Scientist: The target is a tetratricopeptide repeat protein from Aquimarina: MKKTFFLVLFIIVYACNNSAQKKEAKIDIKKYESLIETGTLAMTNSKVEEAINSFQQAISIDSSKTIGYYRLGVTQGVLCNQGDNSYCQKALANFKKILDKDSDYEKISYNIGIIHFNQKRYNDALLFFNKAIIKDSLDIDYYINRGFTKLNLKDTIGSCLDFKKAYSLGDSEAKSLVEEFCKN

The starting nanobody, numbered sequentially like the target, is: QVQLVESGGGLVQAGGSLRLSCAASGRYADYYNMGWFRQAPGKEREIVGAIDNGGTDTYYADSVRGRVTISRDYAQNTVYLQMNSLKPEDTAVYYCAAAYINEDKISKFGYTIKYWGQGTQVTVSS

Folding the sequences together gives this model.
């Protein structure tokens, strides 16, 4: 009788704790999603600091999710591209959190390549744009950015081929790049 | 293709200040280095200064060094030329220009200008 009573009590306590944990997890999921939406809206309105704050809060609620790190990294990348070098390393750190879990997440290799390009690390930029093109060989912007990367590496033949590829993929404005950089 | 439109020119007294703006448009405009040239009546066009596409490397001609500042706003895709302590010899048509420079120093801006603006007149009276 006493052994059976303790077993039933243990099962009841275990079930109650599981129900409370599921409720709290459900609230956290909703909070996380709301913060991602708020941060995304702030970016649409060019409110970059508000976006960073929202994405950081989302990560603090659930650091296992990829979306928060990706969105934060992209947002910090905008500040990096505007000349604030402190955000370049922050963006790369957030992207590194994703690479260990899902190296194919969205446009992650492309975004890393852009950070390296803006930091004038053209060999690293080339590596990541090559990875991006392997995953999506039809993205015009990947060829444009690889083309400019190759120009900075003195690979004029390779840059010309990349600009021609962008033009062939439907970027009519790339014709001017072909005319400028495909001489001889 | 890059298009460049200058504004902010006008008449100013010697010792005064003026800020010129150059709005750049075109799909690939951000990849180009940008700068300012000027041409006084009867003189050849000369560089005033340049800023790289990253916004961190600048070049100024000796004739204006210390009196001008070039800055770039990527959100508006606009380059500014702030001119201070203006002199009558600064009277010229000021042109915005764009060129690509392979990883090279911005001091090489002007070797291969690809795009020019229409120009804006600056007149400095004594």
């Amino acid at each position: 009788m006493k052994k059976t009573f303790f077993l039933v009590l243990f099962i009841i306590v275990y079930a109650c704790n599981n129900s409370a944990q599921k409720k709290e997890a459900k609230i956290d999921i909703k909070k996380y999603e709301s913060l991602i939406e708020t941060g995304t809206l702030a970016m649409t309105n060019s409110k970059v600091e508000e976006a960073i704050n929202s994405f950081q809060q989302a990560i603090s609620i659930d650091s296992s999710k990829t979306i928060g790190y990706y969105r934060l990294g992209v947002t910090q990348g905008v500040l990096c591209n505007q000349g604030d070098n402190s955000y370049c390393q922050k963006a790369l750190a957030n992207f590194k959190k994703i690479l260990d879990k899902d190296s194919d997440y969205e446009k992650i290799s492309y975004n890393i390549g852009i950070i390296h390009f803006n930091q004038k690390r053209y060999n690293d930029a080339l590596l990541f744009f090559n990875k991006a093109i392997i995953k999506d060989s039809l993205d015009i912007d990947y060829y444009i950015n690889r083309g400019f990367t190759k120009l900075n590496l003195k690979d004029t033949i390779g840059s010309c081929l990349d600009f021609k590829k962008a033009y062939s993929l439907g970027d009519s404005e790339a014709k001017s790049l072909v005319e400028e950089f495909c001489k001889n | 293709q890059v298009q460049l439109v200058e504004s902010g020119g006008g008449l100013v007294q010697a010792g005064g200040s003026l800020r010129l703006s150059c709005a750049a448009s075109g799909r690939y405009a951000d990849y180009y280095n940008m700068g300012w040239f000027r041409q006084a009546p009867g003189k050849e066009r000369e560089i005033v200064g340049a800023i790289d596409n990253g916004g961190t490397d600048t070049y100024y001609a000796d004739s204006v060094r210390g009196r001008v500042t070039i800055s770039r706003d990527y959100a508006q895709n606009t380059v500014y030329l702030q001119m201070n302590s203006l002199k009558p010899e600064d009277t010229a048509v000021y042109y915005c220009a764009a060129a690509y420079i392979n990883e090279d120093k911005i001091s090489k801006f002007g070797y291969t200008i690809k795009y020019w603006g229409q120009g804006t007149q600056v007149t400095v009276s004594s």

Colleague: All structures and binding effects here are computed, not measured.

Scientist: Does mutating the binder's Tyr32 to Ala and Asp104 to Asn improve predicted affinity? Tyr32, in CDR1, hydrogen-bonds to target Glu180, while Asp104, in CDR3, has no stable contact.

Colleague: No, predicted affinity drops sharply, and the mutant finds no reliable placement. Alanine removes both a ring and a hydrogen bond, but either mutation could be responsible.

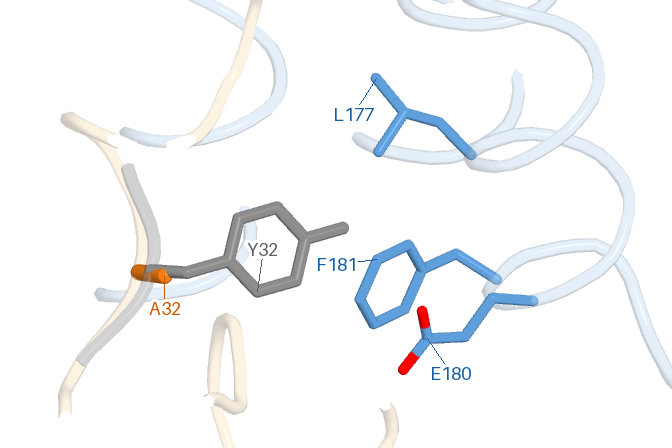
Tyr32 to Ala near target Leu177, Glu180 and Phe181, with the old side chain gray, the new one orange and target residues blue. In every panel, a dashed line is a polar contact in that particular model; the text goes by what most predictions agree on, which may be fewer bonds.

Scientist: Should I worry about Tyr31 to Ser with Gly54 to Tyr? Tyr31 lies against target Ile144, Asn145 and Phe148 and hydrogen-bonds to Asn145. Gly54, in CDR2, grazes target Gly83.

Colleague: Yes, binding is predicted to worsen greatly, with no dependable pose. Serine may cover too little of that surface, or tyrosine may crowd CDR2.

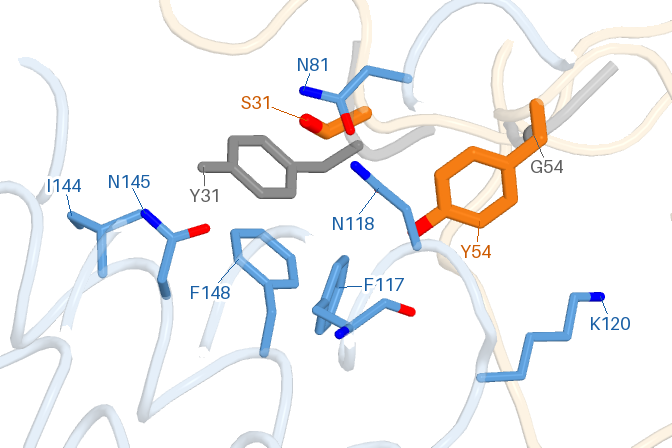
Tyr31 to Ser and Gly54 to Tyr, overlaid on the earlier pose, with target residues including Asn118, Ile144 and Phe148.

Scientist: Can Tyr32 to Leu, Glu103 to Gly and Thr112 to Ser be regarded as beneficial? Tyr32 bonds to target Glu180, Glu103 meets target Asn152 through packing and a backbone hydrogen bond, and Thr112 has no lasting contact.

Colleague: Yes, they are predicted to be beneficial, and this mutant becomes the template. Leu32 and Ser112 make no stable contact, so the Glu180 bond looks dispensable. Gly103 keeps its backbone bond. Binder Tyr28 gains a bond to target Ala174's backbone, Ile101 reaches target Phe117, and Tyr100 trades target Leu151 and Asn152 for Leu177. Glycine's flexibility may let CDR3 resettle, though no mutation is isolated.

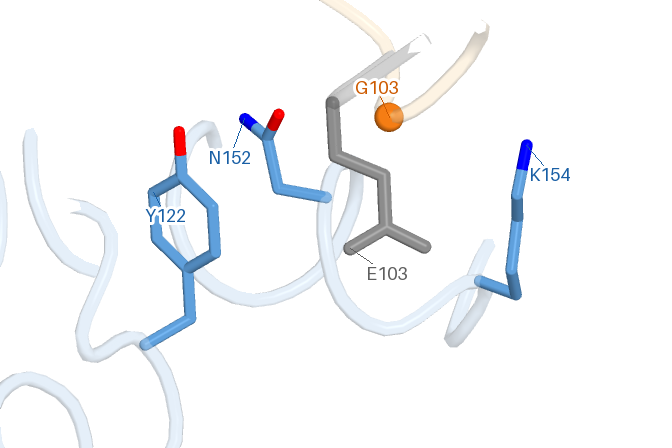
Glu103 to Gly beside target Tyr122, Asn152 and Lys154.

Scientist: Would you expect Tyr31 to Asn, Asn53 to Phe and Gly54 to Asn to loosen the hold? Tyr31 now also touches target Phe117, which Asn53 only brushes. Gly54 has no regular partner.

Colleague: No, the predicted hold is about unchanged, so the template stays. Asn31 retains only target Phe148, but Phe53 rests on target Phe117, Asn118 and Lys120, and Asn54 hydrogen-bonds to Asn118's backbone. CDR2's gains may offset CDR1's losses.

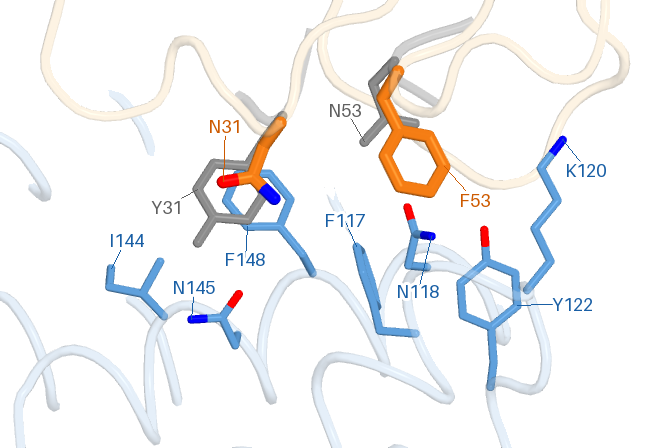
Tyr31 to Asn and Asn53 to Phe, with target residues including Phe117, Lys120 and Phe148.

Scientist: Could you tell me whether Asn102 to Gln with Gly103 to Gln improves affinity? Their backbones hydrogen-bond to target Lys154 and Asn152, respectively.

Colleague: No, predicted affinity drops. Both bonds disappear, Gln102 leans on target Leu151 instead, and binder Ile101 leaves target Phe148. The longer side chains probably alter the loop's shape, which backbone bonds depend on.

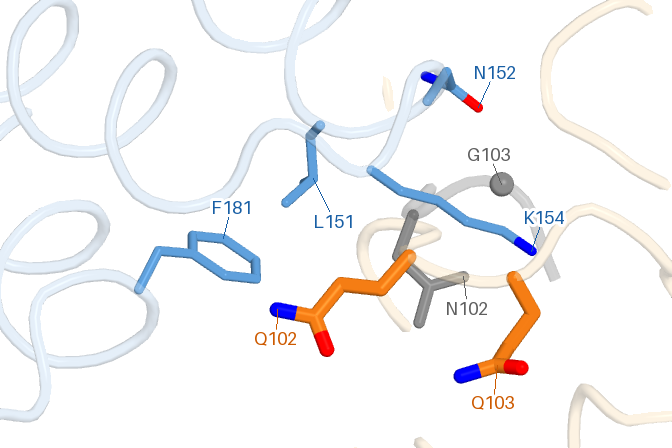
Asn102 to Gln and Gly103 to Gln near target Leu151, Asn152 and Lys154.

Scientist: I'm worried Tyr31 to Asn with Thr56 to Ser might wreck binding. Tyr31 spans target Phe117, Ile144, Asn145 and Phe148, while Thr56 skims target Lys120. Should I be?

Colleague: Yes, binding is predicted to worsen. Ser56 still skims Lys120, but Asn31 keeps only Phe148. The lost packing and Asn145 hydrogen bond are the likely cost, with nothing here to compensate.

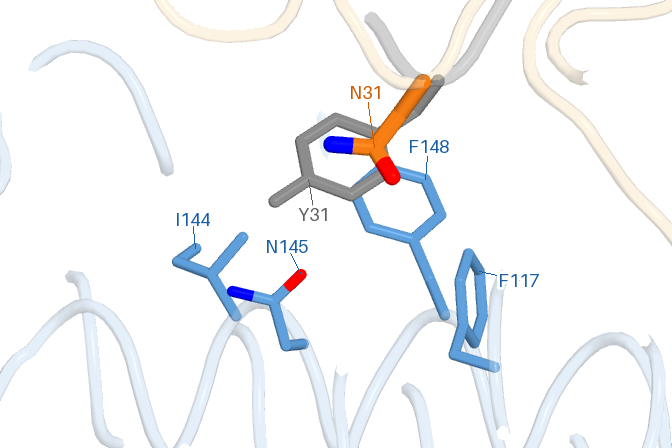
Tyr31 to Asn beside target Phe117, Ile144, Asn145 and Phe148.

Scientist: Are Tyr100 to Asn and Asn102 to Ser beneficial? Tyr100 sits against target Phe148, Leu177 and Phe181, and Asn102's backbone bonds to target Lys154.

Colleague: No, they are predicted to be very detrimental, leaving no credible complex. Small, polar asparagine seems a poor match for that hydrophobic patch, though Ser102 may contribute.

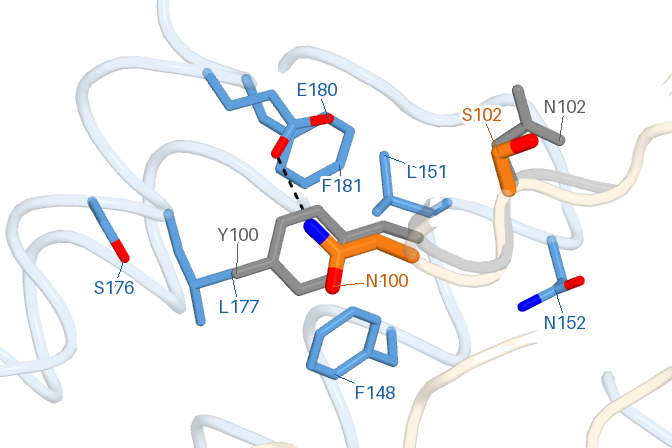
Tyr100 to Asn and Asn102 to Ser, with target residues including Phe148, Asn152 and Phe181.

Scientist: Would Tyr100 to Arg with Gly103 to Ile loosen the hold? Tyr100 covers that same patch, and Gly103's backbone bonds to target Asn152.

Colleague: Yes, the predicted hold loosens greatly, and the pose becomes uncertain. Arginine would put a charge among nonpolar groups, and branched isoleucine may restrict the loop.

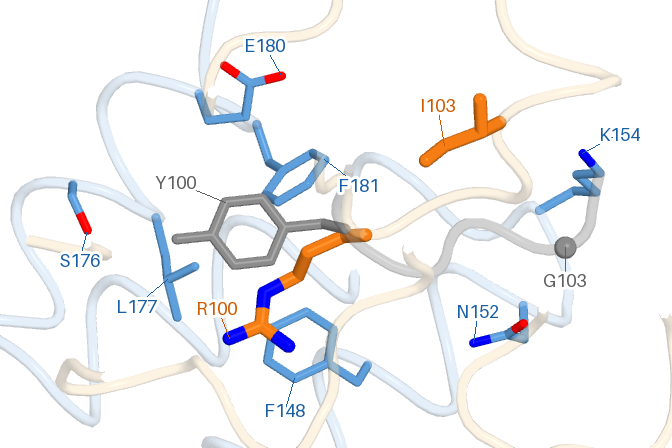
Tyr100 to Arg and Gly103 to Ile, overlaid on the earlier pose, near target Phe148, Asn152 and Phe181.

Scientist: Does affinity improve with Tyr31 to Asp, Gly103 to Ala and Asp104 to Gly? Tyr31 and Gly103 have the contacts we just discussed, and in this template Asp104 forms a salt bridge with target Lys154.

Colleague: No, predicted affinity falls steeply, with no trustworthy placement. Aspartate brings charge to a largely nonpolar surface and Gly104 cannot form the bridge, but I can't apportion the blame.

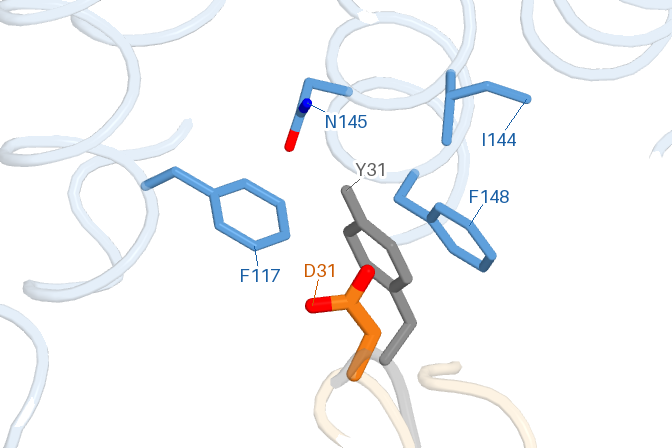
Tyr31 to Asp, overlaid on the earlier pose, near target Phe117, Ile144, Asn145 and Phe148.

Scientist: Should I worry about Tyr31 to Asn with Ile101 to Ala? Both original residues touch target Phe117 and Phe148, and Tyr31 also meets Ile144 and Asn145.

Colleague: No, they are predicted to enhance binding, and this is the new template. Asn31 keeps Phe148, while Ala101 just brushes target Leu151 and Asn152. Elsewhere in the binder, Tyr28 gains Phe148, framework Tyr74 reaches target Asn81, and Tyr115 hydrogen-bonds to target Glu180 as Lys114 loses its salt bridge there. Since Asn31 gave no net gain before, I infer that trimming both neighbors lets the binder reseat.

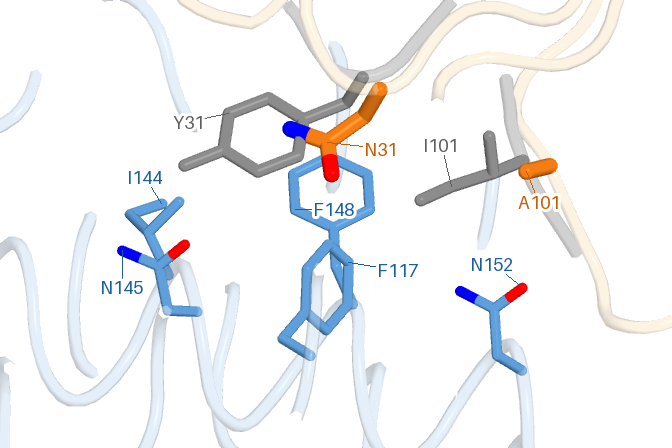
Tyr31 to Asn and Ile101 to Ala, with target residues including Phe117, Phe148 and Asn152.

Scientist: Can Asn31 to Leu with Asp52 to Glu be considered beneficial? Asn31 touches target Phe148, and Asp52 forms a salt bridge with target Lys120.

Colleague: No, they are predicted to be strongly detrimental. Leu31 adds target Phe117, Glu52 keeps the bridge, and binder Asn53 gains a backbone bond to Lys120. However, binder Tyr28 loses Phe148, and Lys114 and Tyr115 both lose target Glu180. The larger residues may nudge the binder out of position.

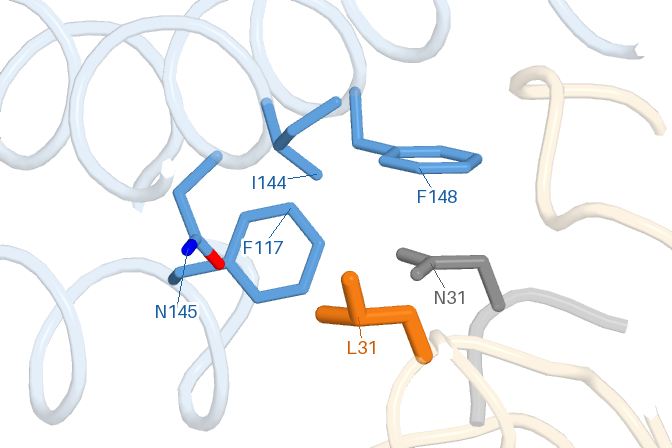
Asn31 to Leu beside target Phe117, Ile144, Asn145 and Phe148.

Scientist: Would Arg27 to Ile, Asp57 to Pro and Tyr100 to Leu loosen the hold? Arg27 pairs with target Asp171 and lies along Glu173. Asp57 grazes target Lys120, and Tyr100 contacts target Phe148, Leu177, Glu180 and Phe181.

Colleague: Yes, the predicted hold is far looser, without a settled pose. Losing a charge pair, constraining CDR2 with proline and removing an aromatic ring could each hurt.

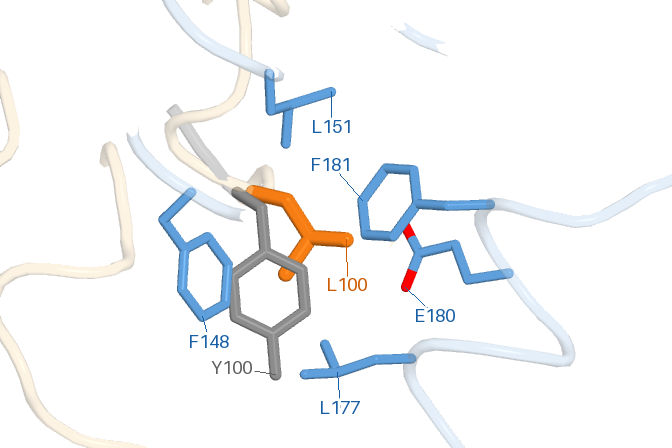
Tyr100 to Leu, overlaid on the earlier pose, near target Phe148, Leu177 and Phe181.

Scientist: Would Arg27 to His with Asp52 to Asn improve affinity? The originals form salt bridges with target Asp171 and Lys120, respectively.

Colleague: No, predicted affinity plunges, and no convincing complex emerges. Asparagine is neutral and histidine mostly so, suggesting that at least one of those charge pairs matters.

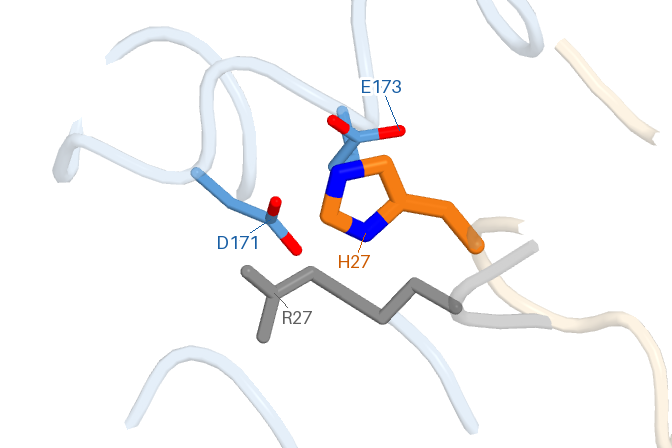
Arg27 to His, overlaid on the earlier pose, beside target Asp171 and Glu173.

Scientist: Might Thr56 to Asn with Tyr100 to Leu wreck binding? Thr56 hardly reaches target Lys120, while Tyr100 covers the target's Phe148 and Phe181 patch.

Colleague: Yes, predicted binding is much worse, with no reliable pose. Thr56 is peripheral, so I suspect Leu100. Hydrophobicity alone may not replace a broad ring against those phenylalanines.

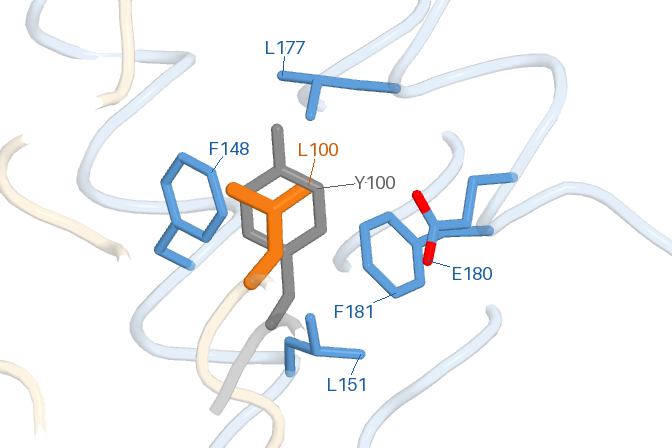
Tyr100 to Leu, with target Phe148, Leu151, Leu177, Glu180 and Phe181.

Scientist: Are Tyr28 to Ile and Lys114 to Asn beneficial? Tyr28 contacts target Ile144, Phe148, Glu173, Ala174 and Leu177, hydrogen-bonding to Asp171 and Ala174's backbone. Lys114 rests on target Glu180.

Colleague: No, they are predicted to be highly detrimental. The binder shifts, Ile28 retains only Phe148 and Leu177, and both Asn114 and binder Tyr115 lose Glu180. Tyrosine probably suits this mixed site by offering both a ring and a hydroxyl, though Asn114 may share the blame.

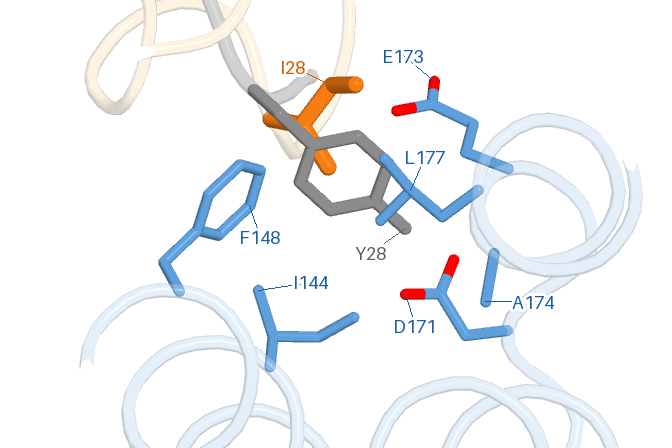
Tyr28 to Ile, with target residues including Phe148, Asp171, Ala174 and Leu177.

Scientist: Would you expect Asn53 to Phe with Gly54 to Asn to loosen the hold? Asn53 brushes target Phe117 and Lys120, and Gly54 has no stable contact.

Colleague: No, they are predicted to tighten it, and this mutant becomes the template. Phe53 lies against Phe117 and Lys120, and Asn54 hydrogen-bonds to target Asn118's backbone. Binder Asp57 gains a salt bridge with Lys120, and Ala101 a backbone bond to target Asn152. The ring probably covers underused nonpolar surface. Earlier, losing Tyr31 at the same time may have masked this pair's benefit.

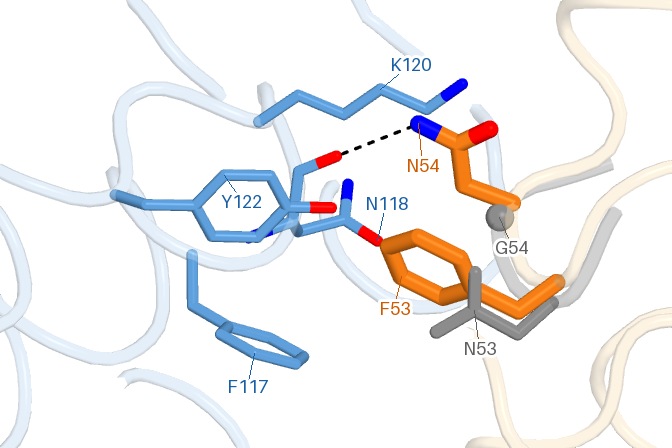
Asn53 to Phe and Gly54 to Asn beside target Phe117, Asn118, Lys120 and Tyr122.

Scientist: Do Asn102 to Ser and Gly103 to Thr improve affinity? Both backbones hydrogen-bond to target Asn152, and Asn102's also to Lys154.

Colleague: No, predicted affinity drops sharply, and the placement is unreliable. Branched threonine may distort the loop, although Ser102 could also be responsible.

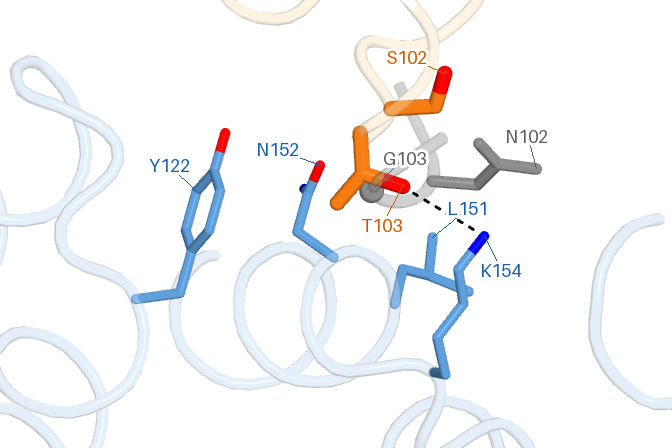
Gly103 to Thr and Asn102 to Ser near target Tyr122, Leu151, Asn152 and Lys154.

Scientist: Which design is best overall, and what does this target want?

Colleague: The best carries Tyr31 to Asn, Tyr32 to Leu, Asn53 to Phe, Gly54 to Asn, Ile101 to Ala, Glu103 to Gly and Thr112 to Ser. It is predicted to bind far better than the start, with a confidently modelled interface: QVQLVESGGGLVQAGGSLRLSCAASGRYADNLNMGWFRQAPGKEREIVGAIDFNGTDTYYADSVRGRVTISRDYAQNTVYLQMNSLKPEDTAVYYCAAAYANGDKISKFGYSIKYWGQGTQVTVSS

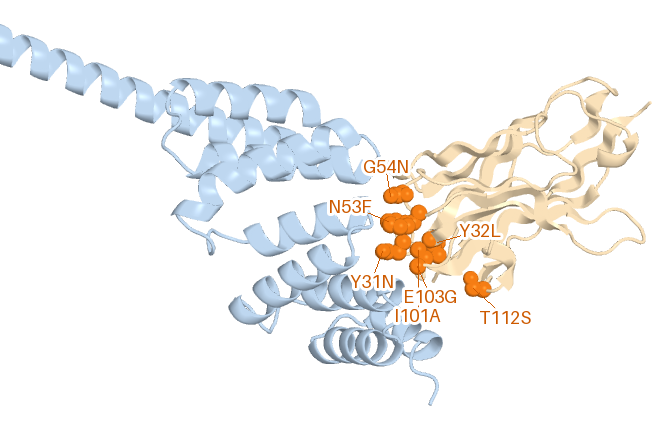
The final complex, with the target pale blue, the binder pale orange and side chains that differ from the start as orange spheres.

Colleague: The predictions favor binder tyrosines at 28 and 100, covering the target's hydrophobic surface around Phe148, Leu177 and Phe181, and Phe53 against target Phe117, with Asn54 bonding nearby. They favor complementary charges around that core: binder Arg27 with target Asp141 and Asp171, binder Asp52 and Asp57 with target Lys120, and binder Asp104 with target Lys154. Binder Lys114 and Tyr115 meet target Glu180.

Compact residues work together at binder positions 31 and 101, and Asn102 and Gly103 suit a loop whose backbone bonds to target Asn152 and Lys154. The predictions argue against replacing the two central tyrosines, neutralizing the charge pairs or adding bulk to that loop. Because mutations come in groups, these preferences are inferences that depend on the surrounding residues.